# An antibody Fv against an Azospirillum carrier domain

How do you cover an oily surface that has charges along its edge? That was the problem posed by this largely helical site on a carrier domain-containing protein from an unclassified Azospirillum. Methionine, leucine and isoleucine sit close to acidic side chains, which are costly to bury without polar partners.

Target sequence: MIVTQLVATVLKVEPSSVTSETSMKTTPEWDSLRHMELILAIEDRFGLILDGDEIACMTTVGSIHDVLRLKGVMQ

Starting Fv: VH: EVQLVQSGAEVKKPGESLRISCKGSGYTFTMFDISWVRQMPGKGLEWMGRIDPEDSDTNYSPSFQGHVTLSADKSISTAYLQWSSLKASDTAIYYCARSIKGFGGTFDSWGQGTLVTVSS VL: DIQMTQSPSSLSASVGDRVTITCRASQSIKRFLNWYQQKPGKAPKLLIYAANRLQSGVPSRFSGRLSGTDFTLTISSLQPEDFATYYCQQFISTPYTFGQGTKVEIK

Modelled complex:
């Protein structure tokens, strides 16, 4: 999964440890600095400009998928 | 449409208390932090602190720690900036601004500002 | 605290000019820098976030670049509505700090 790989790369964790339930609240590696880097990596990977309301929703791997689906860049 | 509407201008004397408000609309209020920013007459911008309206978690700039109190009432989508004892040097325009949780220092929407004048 | 130093403090320009404003951080802030526009009597407006990302609804004549601790805001062809004061602001760590501002005036 592209999102899983991006999350694992930015957070510097094993890809196998990343699930749709992986969240900013429960993952110590996912601090505010890494969050900013992750949002920027997603924008670069999918050619997007995300607004504040979209970004505010993107605090779990599952919700990242949901935003990307709404933007039409994911199945 | 995202809007932050602040309470009106205030004229106060040194030593008086004051609470000003910032009401958010057009978005889910608890999904964003509210920061307060001071602009003294003819000067630049100073970040004062932020509050998470969901759980009232706050951070203050050291320059304002102990001088102001931030609070929020999420049931009416409103954040507050409060002084227990105003000083003449508190004369300024005060802006509220929202920022994305976990993305804390990017202010993508601002209130119109509240002028506070403190003079004897 | 991280000091943000803007230059110039003011400049005069004509409609259609290319305008460049510089902001220097006192230490590494990576790309965690925003640019704001403020017109007299109005609140600041976010133009660019994370050094070079254009905020939604902001005209494409605005752009940002970074090199080390030096950041620039460029207006490729100045328009009448662009006469304002511009602020940079770091957001890598609290307290978040702003530059002193650059006033862009009509020549």
């Amino acid at each position: 999964m592209i999102v899983t790989q991006l999350v694992a790369t930015v957070l510097k964790v094993e890809p196998s440890s990343v699930t749709s339930e992986t969240s900013m609240k429960t993952t110590p590696e996912w601090d505010s600095l890494r969050h900013m880097e992750l949002i920027l990596a997603i924008e670069d990977r999918f050619g997007l400009i995300l607004d504040g309301d979209e970004i505010a929703c993107m605090t779990t791997v599952g919700s990242i998928h949901d935003v990307l689906r709404l933007k039409g860049v994911m199945q | 449409e995202v809007q932050l509407v602040q309470s009106g201008a205030e004229v106060k004397k040194p030593g008086e208390s004051l609470r000003i408000s910032c009401k958010g609309s057009g978005y889910t209020f608890t999904m964003f932090d509210i920061s307060w920013v001071r602009q003294m007459p003819g000067k630049g911008l100073e970040w004062m602190g932020r509050i998470d309206p969901e759980d009232s978690d706050t951070n203050y700039s050291p320059s304002f720690q102990g001088h102001v109190t931030l609070s929020a009432d999420k049931s009416i989508s409103t954040a507050y900036l409060q002084w227990s004892s105003l000083k003449a040097s508190d004369t300024a325009i005060y802006y509220c601004a929202r920022s994305i949780k976990g993305f804390g220092g990017t202010f993508d929407s601002w209130g119109q500002g509240t002028l506070v004048t403190v003079s004897s | 605290d991280i000091q943000m130093t803007q230059s110039p403090s003011s400049l005069s320009a004509s409609v259609g000019d290319r305008v460049t404003i510089t902001c220097r951080a006192s230490q590494s802030i990576k790309r965690f820098l925003n640019w704001y526009q403020q017109k007299p009597g109005k609140a600041p407006k976010l133009l660019i976030y994370a050094a070079n990302r254009l905020q939604s609804g902001v005209p494409s004549r605005f752009s940002g670049r970074l090199s080390g601790t030096d950041f620039t805001l460029t207006i490729s062809s100045l328009q009448p509505e662009d006469f304002a004061t511009y602020y940079c602001q770091q957001f890598i760590s609290t307290p978040y700090t702003f530059g002193q501002g650059t006033k862009v005036e009509i020549k």

Nothing here was measured at the bench: the structures and all effects on binding were model predictions. I'll label antibody residues HC or LC, for heavy or light chain, numbered sequentially rather than by an antibody scheme. Unlabeled residues are the target's. Each variant was compared with the parent sequence, meaning the best design up to that point.

## 1. HC M31→N/G102→N

We began with two new asparagines. HC M31, in CDR-H1, had rested on A56 and C57, while HC G102, in CDR-H3, had skimmed M24, S32, H35 and M36. The pair was computed to be favorable and became the parent sequence.

HC N31 only grazed A56, but HC N102 settled against M24, and framework residue LC Y49 leaned on E43. Filling space beside M24 may have helped, though this variant could not separate the changes.

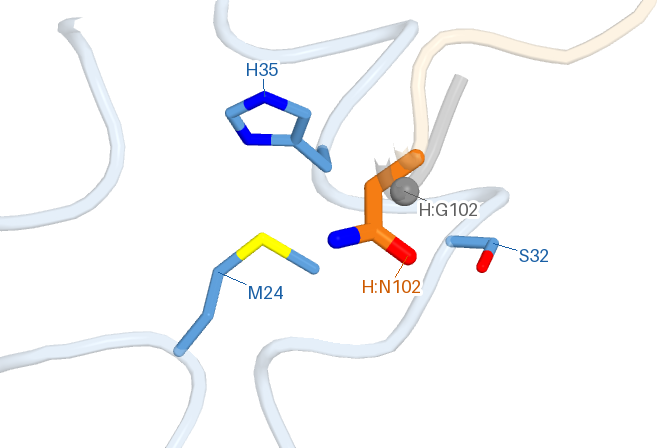
HC G102→N near M24, S32 and H35, with the old side chain gray, the new one orange and target residues blue, as in all close-ups. These views use one predicted model apiece and draw its polar contacts as dashes; the description keeps to bonds found in a majority of the models.

## 2. HC N102→M

Next, the asparagine against M24 became a longer, nonpolar methionine. This was computed to be unfavorable, so asparagine stayed.

HC M102 touched M24 and S32, with a backbone hydrogen bond to S32, but HC I100 lost A56. Perhaps the longer chain unsettled its neighbor in the loop.

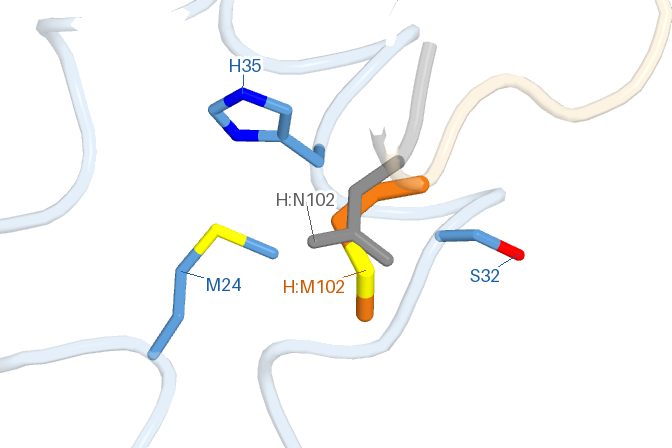
HC N102→M beside M24, S32 and H35.

## 3. HC I100→L/LC A50→Q

HC I100, in CDR-H3, had covered G52, I55 and A56, and LC A50, in CDR-L2, had met L40. Leucine and glutamine in their places were computed to be strongly unfavorable, and both were dropped.

The model could not place this variant reliably, leaving no contacts to interpret. Altered branching or a bulky polar group beside L40 could each have been responsible.

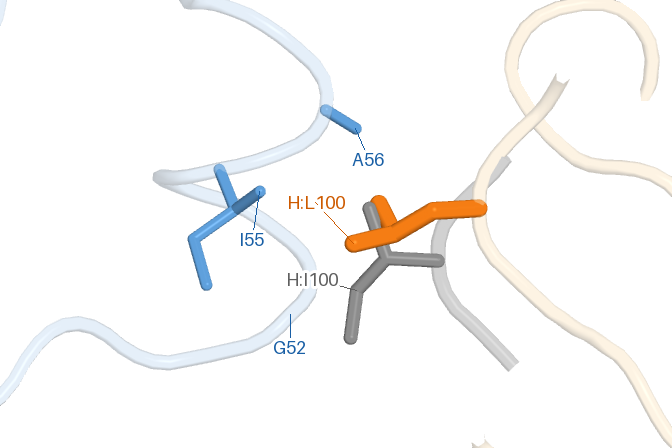
HC I100→L with G52, I55 and A56.

## 4. LC F91→V

In CDR-L3, the ring lying against M36 was trimmed to valine. The computed effect was neutral, and the parent sequence stood.

LC V91 hardly reached M36, suggesting that the ring contributed little in this background.

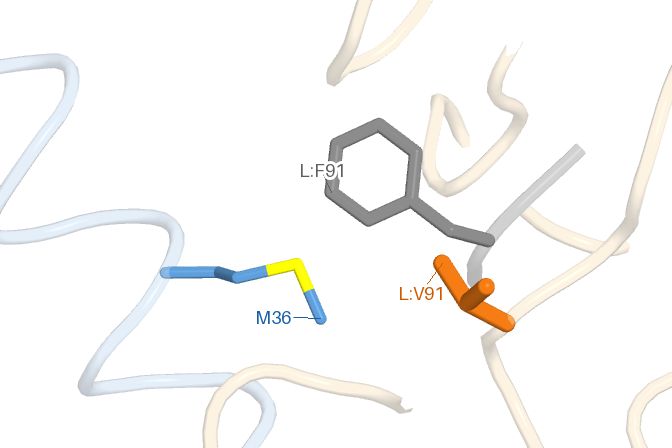
LC F91→V next to M36.

## 5. LC I92→L

Its neighbor, LC I92, by then only brushed L33 and M36. Swapping it for leucine was computed to make no real difference, and isoleucine remained.

LC L92 kept a faint contact with L33. At such a peripheral position, branching probably mattered little.

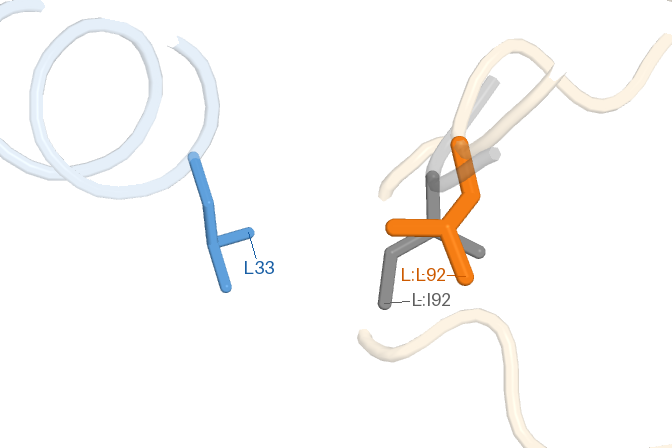
LC I92→L near L33.

## 6. LC R53→K

This CDR-L2 arginine had lain across L40 and formed salt bridges with E43 and D44. Lysine was computed to be about equivalent and was not adopted.

It preserved those bridges and touched L40, E43 and I49. Both residues offer a hydrocarbon stem with a positive tip, which plausibly suited a leucine bordered by acids.

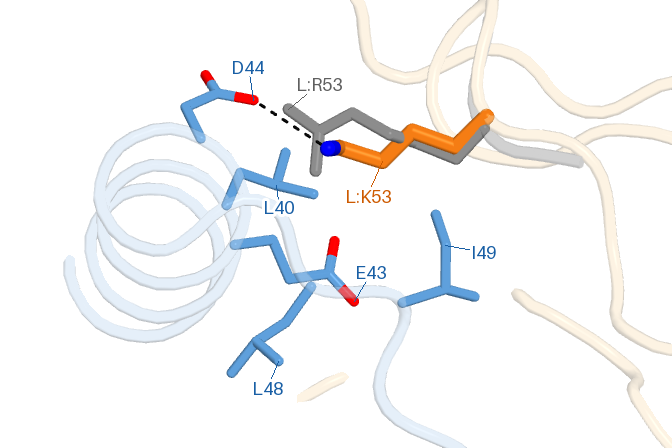
LC R53→K among L40, E43, D44, L48 and I49.

## 7. LC F91→M

We returned to the ring against M36, now replacing it with flexible methionine. This change was computed to be favorable and entered the parent sequence.

Yet LC M91 made only glancing contact with M36. The contacts did not explain the gain.

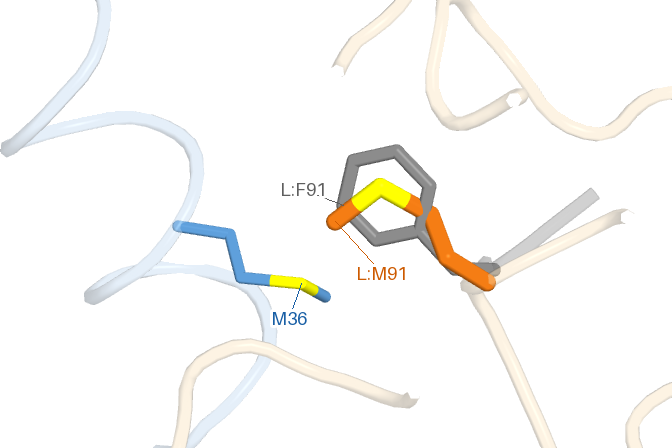
LC F91→M beside M36.

## 8. HC T28→F/F103→Y/G105→A

HC T28, in CDR-H1, and HC G105, in CDR-H3, had made no lasting contact, whereas HC F103 had sat on M36, I39 and I55. The triple change was computed to be favorable, and all three were carried forward.

HC Y103 added H35 to that patch, while HC A105 stayed clear of the target. HC F28 lay against D53 and made a backbone hydrogen bond to it. HC N31 also hydrogen-bonded to D53 and closed on A56, and LC F32 reached E37. In exchange, HC R98 lost its salt bridge to D53, and HC F32 left D53 and A56.

So the aspartate had switched partners. That rearrangement may have helped, but no single change could claim the credit.

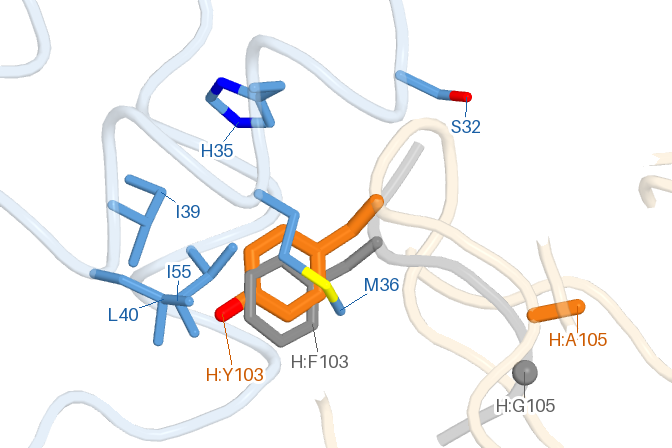
HC F103→Y/G105→A with S32, H35, M36, I39, L40 and I55.

## 9. HC G104→S/LC R53→L

HC G104, in CDR-H3, had hovered near S32 and L33, and LC R53 now paired with D44 while covering L40. Serine and leucine together were computed to be unfavorable, and neither was kept.

HC S104 met M36. LC L53 retained L40 but could form no salt bridge. Losing the charge was a plausible cause, although the serine may have contributed.

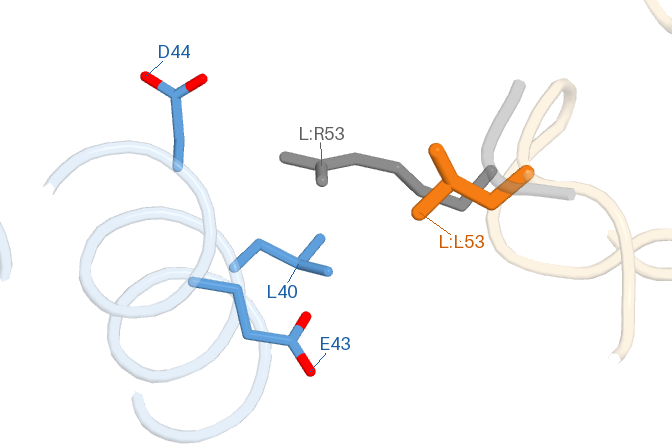
LC R53→L facing L40, E43 and D44.

## 10. HC F28→K/LC M91→L

Here lysine replaced the phenylalanine holding D53, and leucine replaced the methionine then resting on M36. The computed result was unfavorable, leaving the parent sequence intact.

LC L91 still met M36, but HC K28 scarcely touched D53 and lacked the backbone hydrogen bond. An opposite charge had not produced a salt bridge. The weakened D53 contact was my suspect, though it was not isolated.

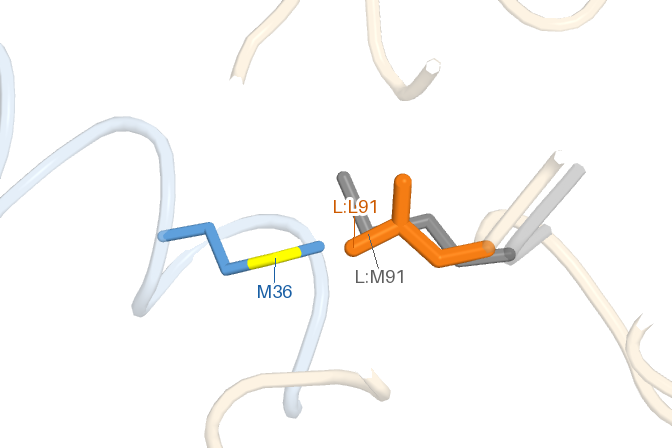
LC M91→L alongside M36.

## 11. HC Y103→M/G104→R/LC Y49→I

HC Y103 had spanned H35, M36, I39 and I55. HC G104 had lightly touched S32 and L33, as LC Y49 had M36, L40 and E43. Changing all three was computed to be strongly unfavorable, and the variant was discarded.

HC R104 hydrogen-bonded to S32 and lay along L33, but HC M103 missed I39 and LC I49 lost contact. The earlier D53 arrangement also returned: HC R98 and HC F32 re-engaged, while HC F28 lost its packing and HC N31 released D53 and A56. Reshaping CDR-H3 may have shifted the whole fit.

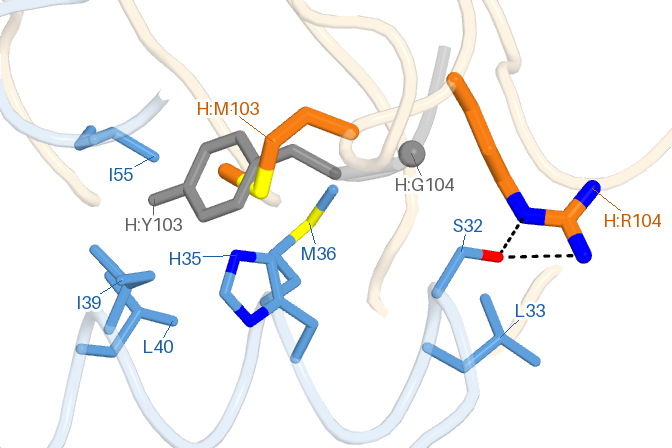
HC Y103→M/G104→R amid S32, L33, H35, M36, I39, L40 and I55.

## 12. HC Y27→R/F32→W/Y103→W

Three aromatics were exchanged: in CDR-H1, HC Y27 had grazed D53 and HC F32 had covered G52, while HC Y103 had occupied its patch around M36. This combination was computed to be highly unfavorable and went no further.

HC R27 remained marginal, HC W32 lost contact, and HC W103 traded H35 for L40. D53 again swapped HC F28 packing and its HC N31 bond for HC R98. The indoles may have been too large, though the changes were not tested separately.

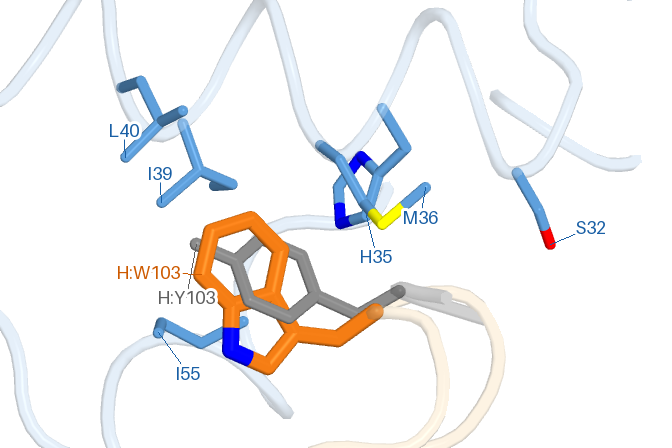
HC Y103→W with S32, H35, M36, I39, L40 and I55.

## 13. LC F32→N

In CDR-L1, LC F32 had stretched across L33, M36 and E37. Asparagine alone was computed to be strongly unfavorable, so the ring stayed.

LC N32 only skimmed L33 and M36, and D53 reverted to its earlier partners. A small amide presumably could not cover this oily stretch of helix.

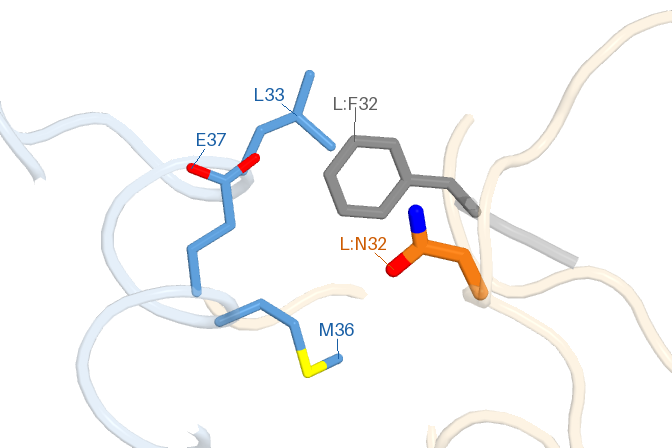
LC F32→N opposite L33, M36 and E37.

## 14. HC N102→G

What if the asparagine against M24 went back to glycine? The reversal was computed to be very unfavorable, and asparagine was retained.

HC G102 made a backbone hydrogen bond to S32 but gave up M24, and the earlier D53 arrangement reappeared. Since methionine had also fallen short, this position seemed to prefer a compact polar side chain, perhaps one that steadied the loop.

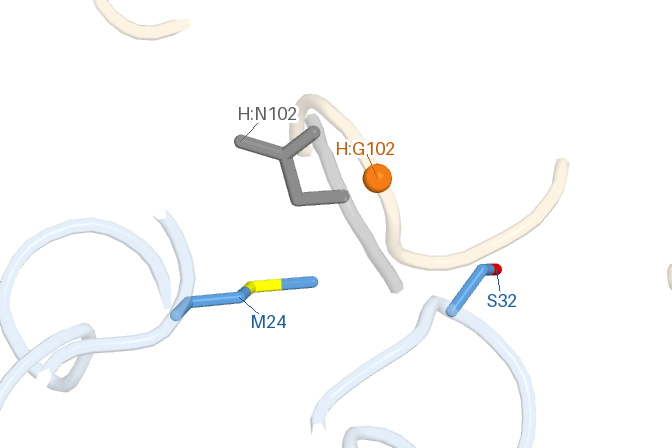
HC N102→G near M24 and S32.

## 15. HC I100→Y

The isoleucine over G52, I55 and A56 became tyrosine. Its computed effect was strongly unfavorable, and the parent sequence was unchanged.

HC Y100 kept G52 and I55 but missed A56, while HC F28 and HC N31 loosened from D53. The ring probably fitted this surface less closely than isoleucine did.

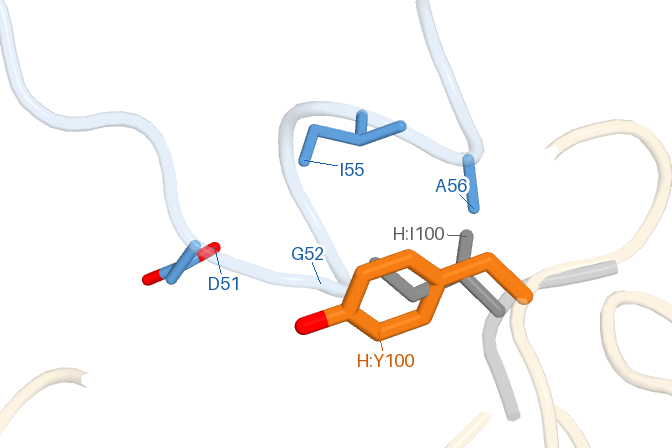
HC I100→Y with D51, G52, I55 and A56.

## 16. LC M91→F

The methionine on M36 was returned to its original phenylalanine. This was computed to be favorable, giving a new parent sequence.

LC F91 now reached both L33 and M36, and HC Y103 and HC G104 gained backbone hydrogen bonds to S32. Why had methionine been preferred earlier? The heavy-chain changes of variant 8 had arrived in between and may have created a better setting for the ring.

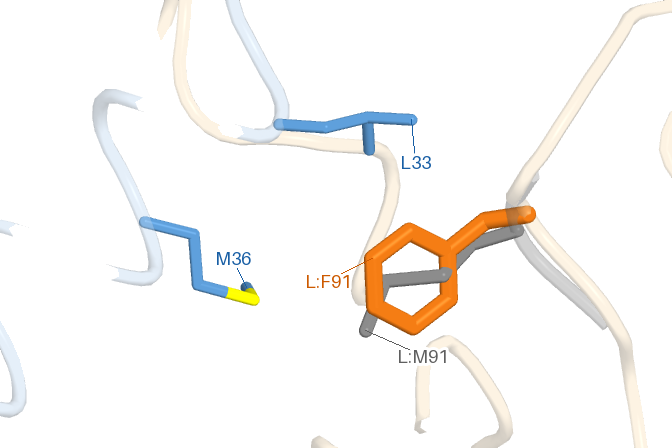
LC M91→F beside L33 and M36.

## 17. LC A50→T

LC A50 had only lightly touched M36 and L40. Threonine there was computed to be strongly unfavorable and was rejected.

LC T50 pressed against L40, while the distant HC F28 lost its backbone hydrogen bond to D53. Extra bulk may have nudged the target out of position, which would also fit the glutamine in variant 3.

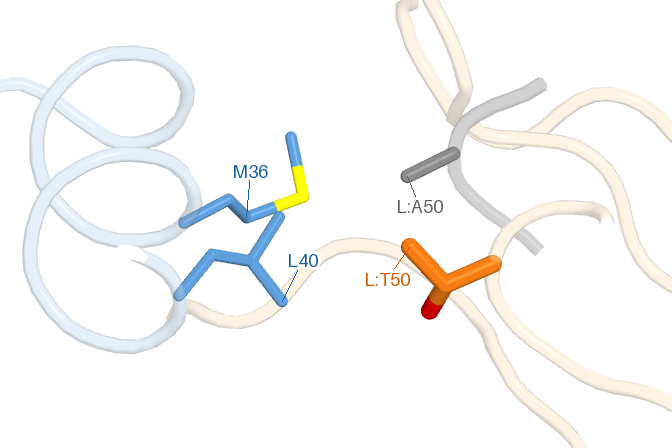
LC A50→T next to M36 and L40.

## What the predictions favored

The best design was variant 16, computed to be far more favorable than the start, with a confidently modelled interface. It carried HC T28→F/M31→N/G102→N/F103→Y/G105→A and the original light chain.

Final Fv: VH: EVQLVQSGAEVKKPGESLRISCKGSGYFFTNFDISWVRQMPGKGLEWMGRIDPEDSDTNYSPSFQGHVTLSADKSISTAYLQWSSLKASDTAIYYCARSIKNYGATFDSWGQGTLVTVSS VL: DIQMTQSPSSLSASVGDRVTITCRASQSIKRFLNWYQQKPGKAPKLLIYAANRLQSGVPSRFSGRLSGTDFTLTISSLQPEDFATYYCQQFISTPYTFGQGTKVEIK

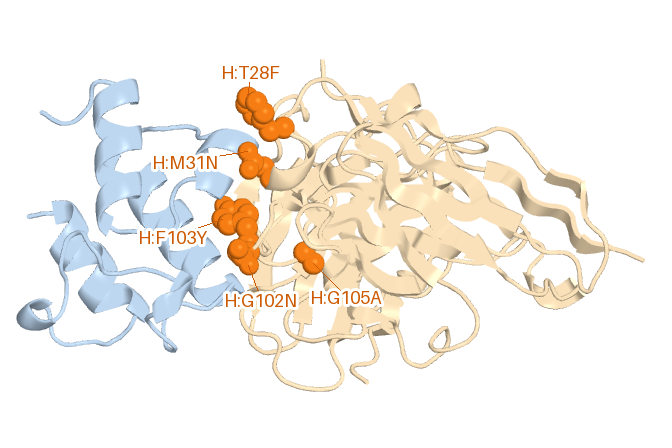
The final complex, with the target pale blue, the binder pale orange and side chains differing from the start as orange spheres.

The predictions favored aromatic cover around M36: LC F32 and, in the final background, LC F91 toward L33, with HC Y103 toward H35, I39 and I55. They favored a branched aliphatic, HC I100, over G52, I55 and A56, and a compact amide, HC N102, beside M24.

At the acidic edges, the preferred designs held D53 with HC F28 and HC N31, and offered D44 a long positive side chain at LC 53. S32 was met by the CDR-H3 backbone.

The changes to avoid were a small polar residue at LC 32, tyrosine at HC 100, glycine or methionine at HC 102, and added bulk at LC 50. Tryptophans at HC 32 and HC 103 and loss of the LC 53 charge were also suspect, though seen only in combinations. Throughout, a new local contact was no guarantee of better predicted binding when the fit suffered elsewhere.